# Minibinder edits against a Gordonia anti-sigma factor

The binder covered a mostly helical surface of an anti-sigma factor from Gordonia, where acidic and basic side chains lay among exposed hydrophobic ones. It was an 83-residue minibinder that met this surface with its first two helices. All structures and binding outcomes described here were computed, and none was measured.

Target sequence, possibly one domain of the protein: MTDSDATSQLSIAGGTPTVLRVPAATDRLALVRALVETALYVDDWALDDVIDAKVAVDEICSQIISAAADGSSIELTLYLSSQGVIGEIRGELLGDVTLKQSTFGWRIVQTVTDTHTITYDEPGPDAASRGVVIAFSKFRR

Starting binder sequence: SVKPTKEEIEYVRKHYDEFKEMILKFQHVAKKETGRGLNLKELAKSVKQFLFYRLGIKLSVEKIMELLKIHFGDDPDLKYIFN

The two are predicted to dock like this:
Amino acid sequence: MTDSDATSQLSIAGGTPTVLRVPAATDRLALVRALVETALYVDDWALDDVIDAKVAVDEICSQIISAAADGSSIELTLYLSSQGVIGEIRGELLGDVTLKQSTFGWRIVQTVTDTHTITYDEPGPDAASRGVVIAFSKFRR
Amino acid sequence: SVKPTKEEIEYVRKHYDEFKEMILKFQHVAKKETGRGLNLKELAKSVKQFLFYRLGIKLSVEKIMELLKIHFGDDPDLKYIFN
């Protein structure tokens, strides 16, 4: 048994995940927030938990957008189950960089989620851009 | 230097909804962390950090307090911050 078994159990959520792909632009965050809100609302989540998830997704997307490669997209994937929600946000960063995790924005994510992870792709040979996946989980009470 | 410029006032007006969402987010997180929302000065400090890290904009806390007062002092969802 590895320490990641609980997170893996959440990621095995049943059903088809909900996916949204938009340009990596601040003016698309309203659409992203609306999807998260609607998906959790129709799944009978408590209001405070819906707001938590919206805040998390909004902040994660904002972090990626601030460092996004020109013309790139962000892709949100929501996995819903009886145990909770996992949100995965994939983006493409300009250059061979990492996001600063000790910033004000990451404290927000840590405050409103149960777990979060950041995984970077290996840089390509020319290092023009770098893929990133940021995931969070929120347990259903 | 405390008085916002015309350009600064117009920028916030143009992006009113974006600033409002940011303020609501900061209030939600503060309530979750400490049990209460931020007062005006605390909120302005958070806005200052956000503007610098996200947009590269450097404004003083005092100027941000004035900008917030100008645009949101009468907003029914946010006016509690100002009194």

Each mutant was made from the parent sequence, meaning the best design up to that point, and was compared with it. All edits were to the binder.

## Arg54Leu

The Arg54Leu mutation severely compromised predicted affinity for the target. Arg54, on binder helix 2, had formed a salt bridge with target Glu59 and a hydrogen bond to target Ser62. Leucine can make neither, which may explain the loss, although the mutant could not be placed reliably on the target. The edit was dropped.

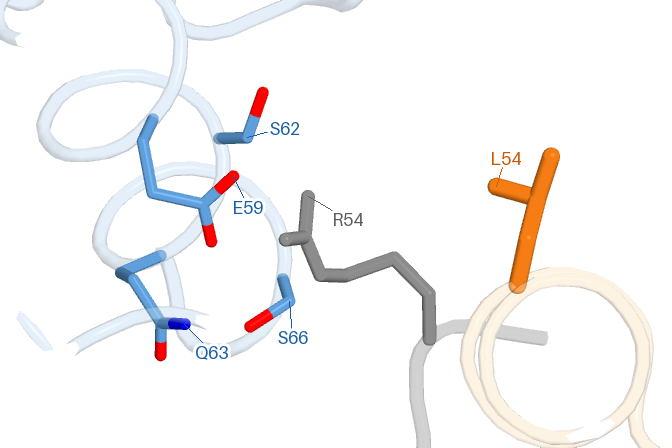
Arg54Leu overlaid on the parent pose near target Glu59, Ser62, Gln63 and Ser66, with the old side chain gray, the new one orange and target residues blue. Dashes in these pictures mark polar contacts in a single prediction; only those that persist from model to model count as bonds in the text.

## Phe26His

With Phe26His, the modelled affinity stayed about where it was. Phe26, on binder helix 1, had rested against target Phe104 and Ile108, while histidine reached only Phe104. The contact with Ile108 therefore seemed dispensable. The parent sequence was unchanged.

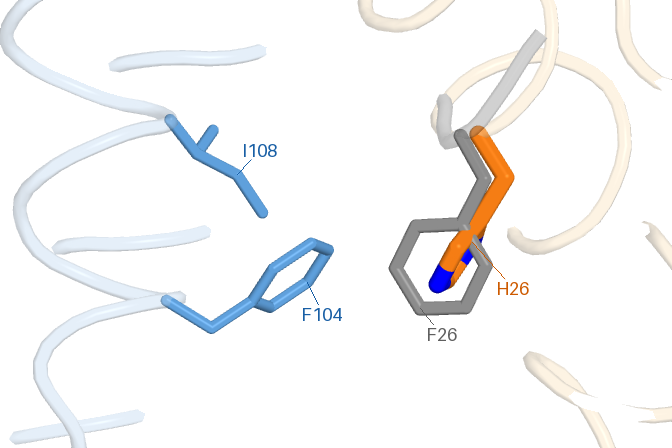
Phe26His beside target Phe104 and Ile108.

## Glu33Gln

Swapping in Glu33Gln left predicted binding much like that of the parent sequence. Glutamine preserved the hydrogen bond and packing with target Thr111 but, being neutral, gave up the salt bridge to target Arg107. Binder Gln49 also met target Phe104. The charge appeared unnecessary, and the edit was not kept.

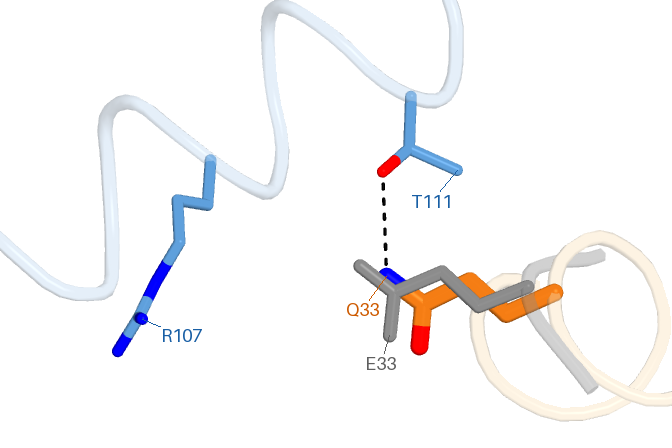
Glu33Gln with target Arg107 and Thr111.

## Val29Met

The Val29Met mutant lost a great deal of predicted affinity. Val29, on binder helix 1, had sat against target Ile108 and Thr111. The longer methionine may not have fitted a space suited to a compact side chain, but there was no trustworthy pose in which to check this. Valine stayed.

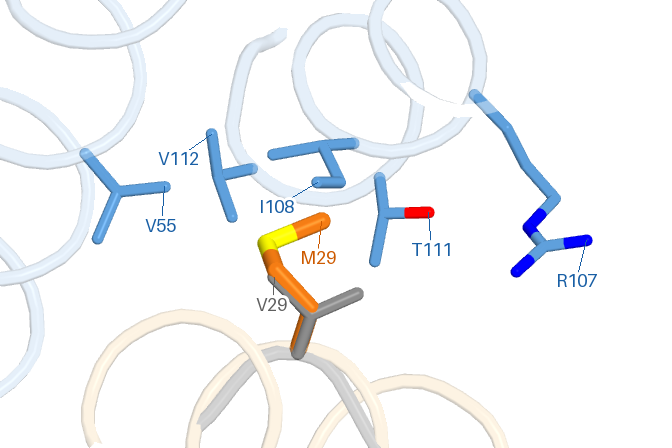
Val29Met overlaid on the parent pose among target Val55, Ile108, Thr111 and Val112.

## Glu21Phe

Per the model, Glu21Phe greatly enhanced recognition of the target. Glu21, on binder helix 1, had touched only target Arg33, forming a salt bridge. Phenylalanine lay across target Arg33, Lys54, Val55 and Asp58, while binder Glu18 took over the salt bridge, albeit near the like charge of Asp58. Charged side chains have nonpolar stems, and covering these along with the valine probably favored the ring. This mutant became the parent sequence.

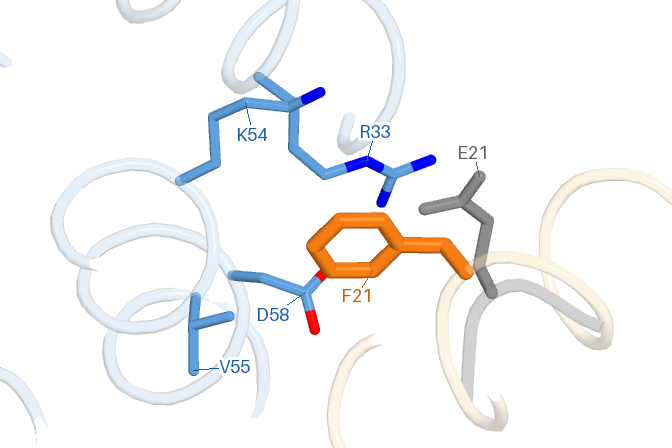
Glu21Phe with target Arg33, Lys54, Val55 and Asp58.

## Phe21Tyr + Lys25Tyr

For the binder carrying Phe21Tyr + Lys25Tyr, modelled association was strongly disfavored. Binder Tyr21 no longer reached target Lys54 or Val55. Binder Tyr25 touched target Val55 and Ile108 and hydrogen-bonded to Glu59, but the lysine's salt bridges to target Asp58 and Glu59 were gone. Either edit could have been responsible, and both were discarded.

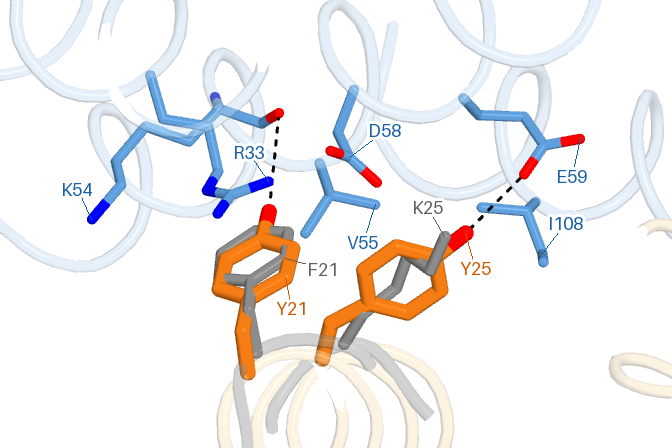
Phe21Tyr + Lys25Tyr among target Arg33, Lys54, Val55, Asp58, Glu59 and Ile108.

## Glu18Asn

The Glu18Asn mutation boosted predicted affinity. Binder Glu18 had paired with target Arg33 while sitting close to target Asp58. Asparagine hydrogen-bonded to Arg33 and to the backbone of target Thr26, so the neutral amide plausibly kept a polar link while relieving repulsion. The edit joined Glu21Phe in the parent sequence.

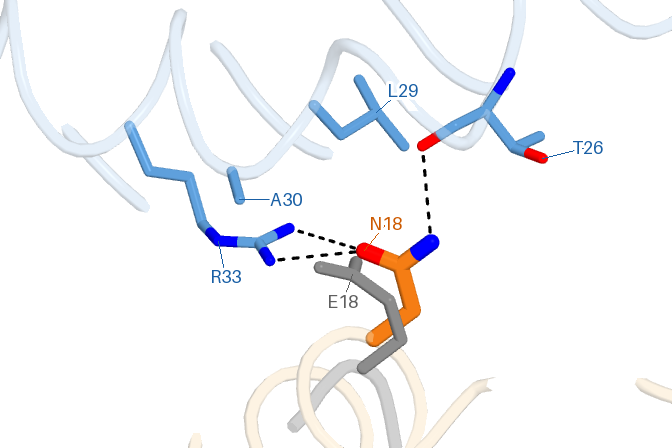
Glu18Asn near target Thr26, Leu29, Ala30 and Arg33.

## Phe26Ile + Tyr53Glu

With Phe26Ile + Tyr53Glu, computed affinity rose. Binder Ile26 retained contact with target Phe104 but not Ile108. Binder Tyr53 had lacked a steady partner, whereas glutamate lay against target Thr103 and hydrogen-bonded to the backbone of Phe104. Binder Phe50 gained contact with target Glu59 and Ile108, and binder Lys25 lost contact with the latter. Closer engagement of helix 2 may have helped, but neither edit was tested alone. Both were carried forward.

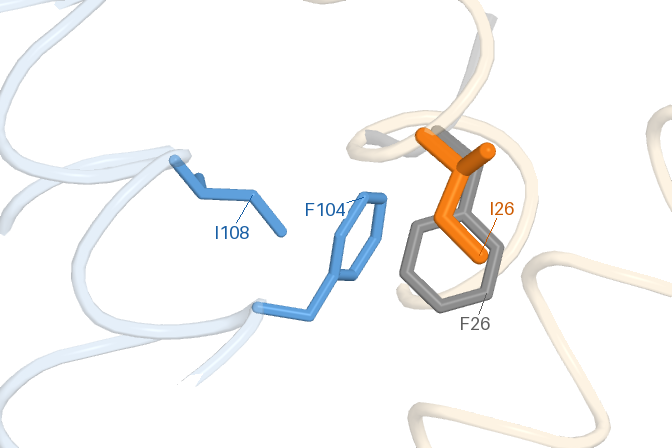
Phe26Ile beside target Phe104 and Ile108.

## His28Asp

Swapping in His28Asp gave a binder predicted to be much weaker. Binder His28 had leaned on target Ile51 and hydrogen-bonded to Asp52, whereas aspartate held no lasting contact. Links from binder Lys32, Glu33 and Gln49 to target Asp48, Thr111 and Phe104, respectively, also disappeared. The acidic target patch probably repelled the new carboxylate. Histidine was retained.

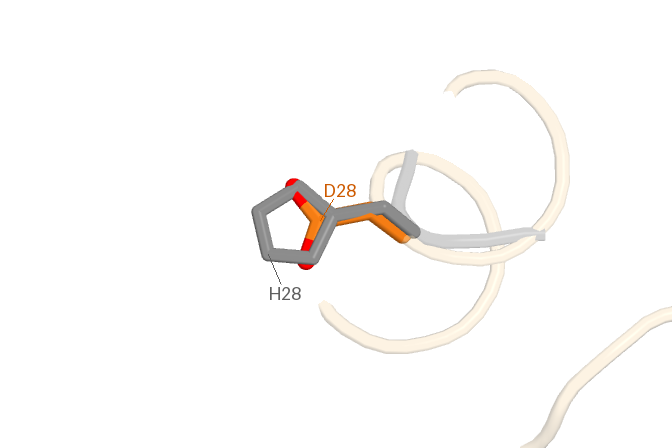
His28Asp with the parent binder overlaid on the new pose and no target residue near enough to draw.

## Gln49Thr

The Gln49Thr mutant roughly kept its predicted affinity. Binder Gln49 had rested on target Phe104, which the shorter threonine only grazed, and binder Lys25 added packing against target Asp58. The glutamine contact seemed to contribute little. The edit was not adopted.

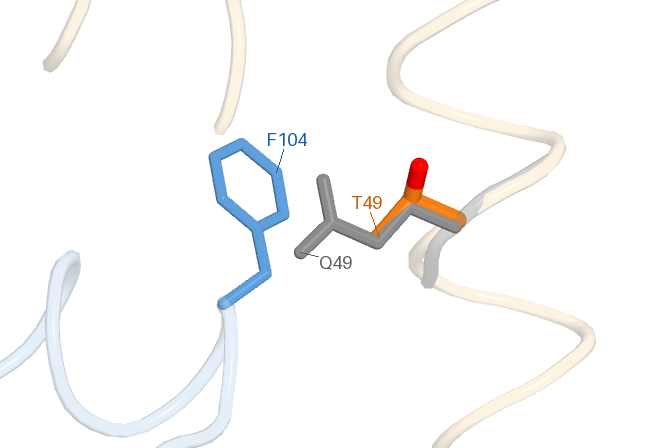
Gln49Thr beside target Phe104.

## Arg54Leu in the later parent sequence

Per the model, Arg54Leu this time left recognition essentially intact. Leucine gave up the salt bridge to target Glu59 and lay along target Ser62, Gln63 and Ser66. The same edit had been very costly in the starting design, so the contacts acquired since may have reduced dependence on the arginine. The parent sequence kept Arg54.

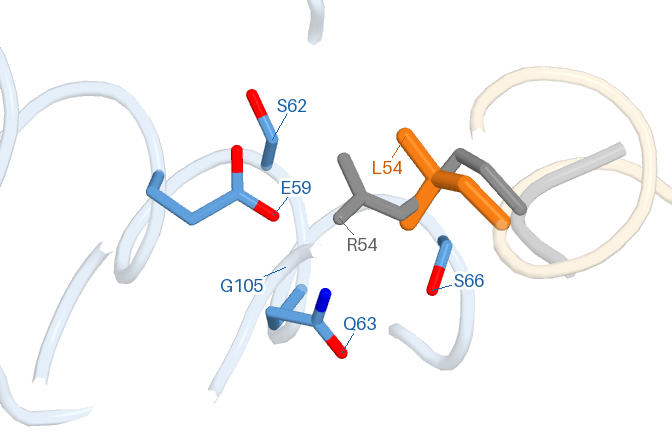
Arg54Leu with target Glu59, Ser62, Gln63 and Ser66.

## His15Asn + Arg54Leu

For the binder carrying His15Asn + Arg54Leu, predicted association was on par with the parent sequence. Binder position 15 had no stable target contact before or after, and leucine again exchanged the salt bridge for packing. Binder Asn18 additionally touched target Leu29, to no evident benefit. Neither edit was kept.

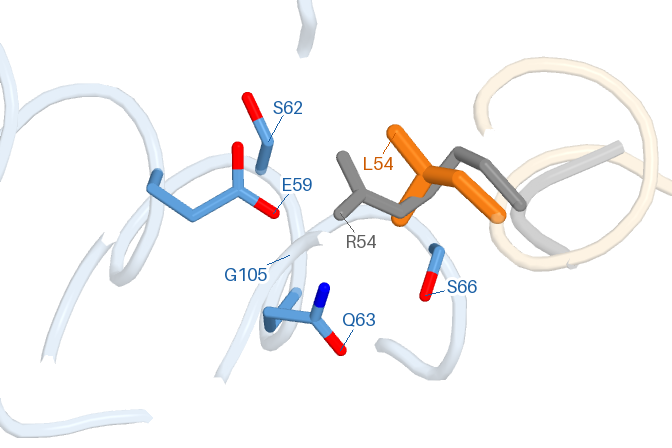
The Arg54Leu edit of this pair, near target Glu59, Ser62, Gln63 and Ser66.

## Phe50Tyr

The Phe50Tyr mutation made little difference to computed affinity. Tyrosine preserved the ring's contacts with target Glu59, Phe104 and Ile108 and added a hydrogen bond to Glu59. That bond may only have repaid the cost of taking the hydroxyl out of water. Phenylalanine stayed.

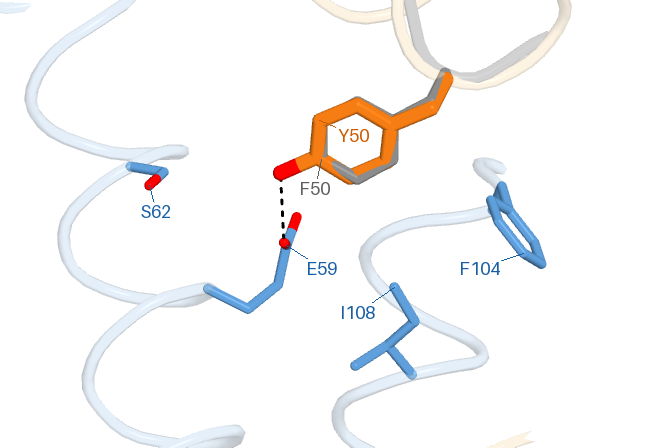
Phe50Tyr among target Glu59, Ser62, Phe104 and Ile108.

## His15Asn

With His15Asn alone, predicted affinity held steady. Neither side chain engaged the target consistently, as expected for a position outside the interface. The contact between binder Asn18 and target Leu29 reappeared, but the edit was not carried forward.

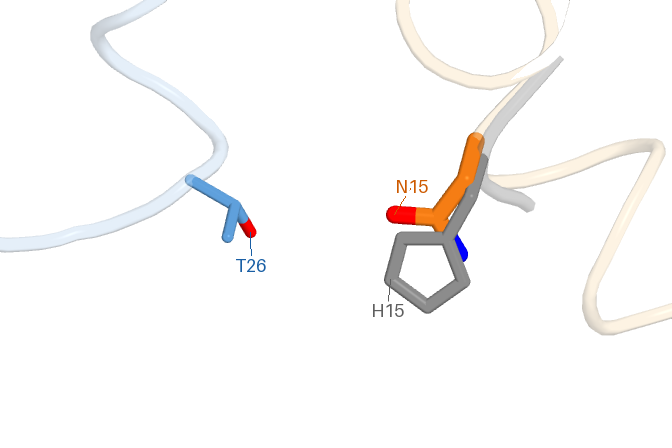
His15Asn with target Thr26.

## His28Ile

Swapping in His28Ile left the binder expected to bind about as well as the parent sequence. Isoleucine lost the hydrogen bond to target Asp52 and merely brushed that residue and target Ile51, Val55 and Val112. Binder Lys32 and Glu33 lost their bonds to target Asp48 and Thr111, just as with His28Asp, which pointed to charge as the likelier problem in that mutant. Histidine remained.

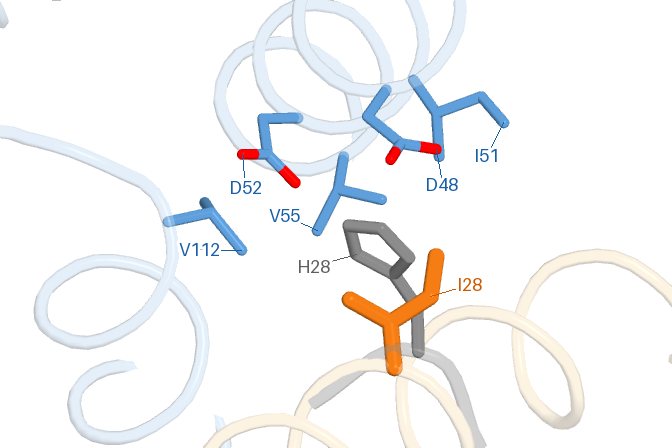
His28Ile near target Asp48, Ile51, Asp52, Val55 and Val112.

## Phe21Arg

The Phe21Arg mutant suffered a large loss of predicted affinity. Of the ring's former partners, arginine touched only target Arg33, bringing positive charges together. Binder Asn18 also lost its hydrogen bonds to target Thr26 and Arg33. Repulsion and reduced packing probably both contributed, and the edit was rejected.

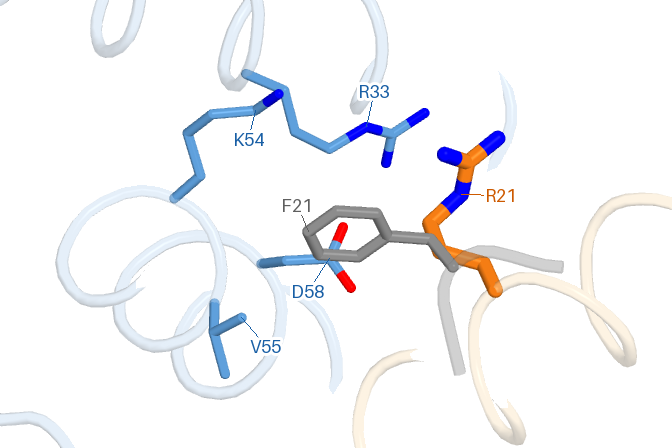
Phe21Arg with target Arg33, Lys54, Val55 and Asp58.

## Phe21Met + His28Asn

Per the model, Phe21Met + His28Asn sharply impaired recognition. Methionine reached the same target residues as phenylalanine, while asparagine kept the hydrogen bond to target Asp52 but left Ile51. Binder Lys32 and Glu33 lost the same bonds as in the tolerated His28Ile mutant, and binder Phe50 left target Glu59. The contacts did not clearly explain so large a drop or single out either edit. Neither was retained.

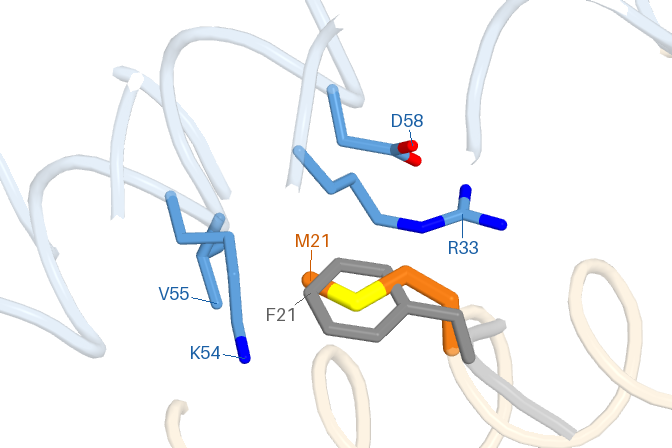
Phe21Met with target Arg33, Lys54, Val55 and Asp58.

## His28Phe + Val29Asn

For the binder carrying His28Phe + Val29Asn, computed association was heavily disfavored, and no dependable bound arrangement emerged. Asparagine may have been too polar to replace valine against target Ile108, or phenylalanine too bulky beside target Ile51 and Asp52. The effects could not be separated, and both edits were dropped.

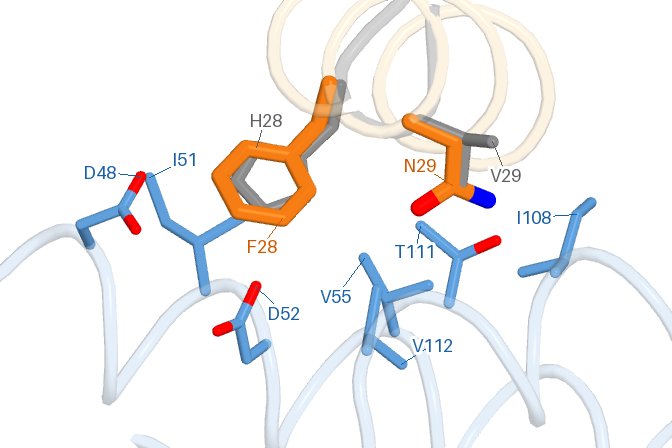
His28Phe + Val29Asn overlaid on the parent pose near target Ile51, Asp52, Ile108 and Thr111.

## Thr34Asn

The Thr34Asn mutation spared predicted affinity. Neither threonine nor asparagine at this position on binder helix 1 made a persistent target contact, so there was presumably little to gain or lose. The parent sequence stood.

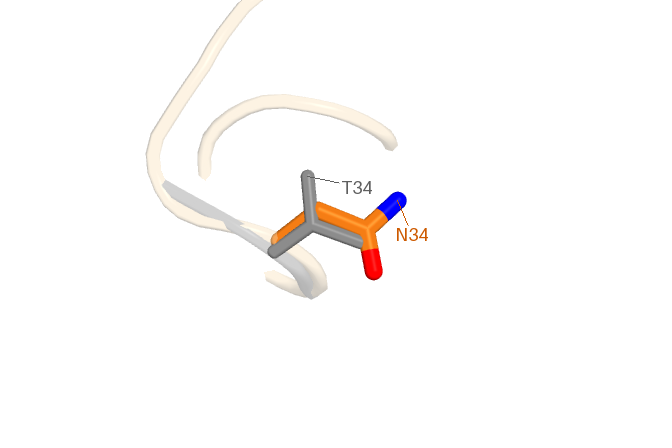
Thr34Asn, with no target residue close enough to draw.

## Final sequence

The best design overall carried Glu18Asn + Glu21Phe + Phe26Ile + Tyr53Glu. Its predicted binding was far better than that of the starting design, and its interface was modelled with confidence.

Final binder sequence: SVKPTKEEIEYVRKHYDNFKFMILKIQHVAKKETGRGLNLKELAKSVKQFLFERLGIKLSVEKIMELLKIHFGDDPDLKYIFN

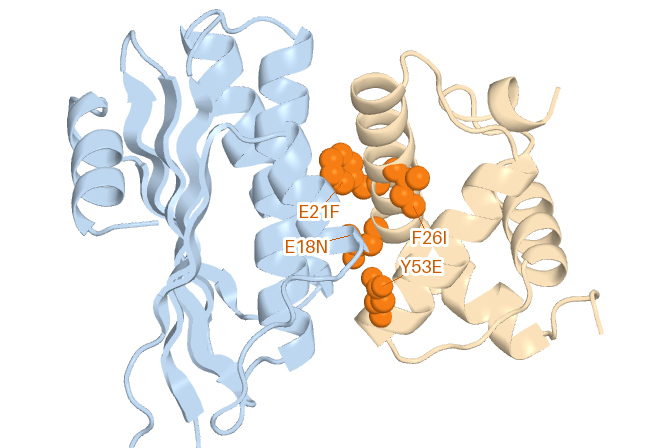
The whole final complex, with the target pale blue, the binder pale orange and side chains that differ from the start as orange spheres.

## What the predictions favored

On binder helix 1, the predictions most clearly favored phenylalanine at position 21, spread over target Arg33, Lys54, Val55 and Asp58, with a neutral hydrogen-bonding asparagine at position 18. They also favored compact binder Val29 against target Ile108 and Thr111. Binder Lys25 and Lys32 complemented the target's acidic residues, although neither was edited alone, and position 28 accepted histidine or isoleucine.

Around target Phe104, binder Ile26 and Glu53 were favored as a pair, and either phenylalanine or tyrosine served at binder position 50. Binder Arg54 mattered greatly in the starting interface but became replaceable later. Binder positions 15, 33, 34 and 49 tolerated the polar substitutions tried.

The predictions argued against glutamate or arginine at binder position 21, aspartate at 28 and methionine at 29. They also disfavored Phe21Tyr + Lys25Tyr, Phe21Met + His28Asn and His28Phe + Val29Asn, marking this face of helix 1 as the place where side-chain shape and charge needed the most care.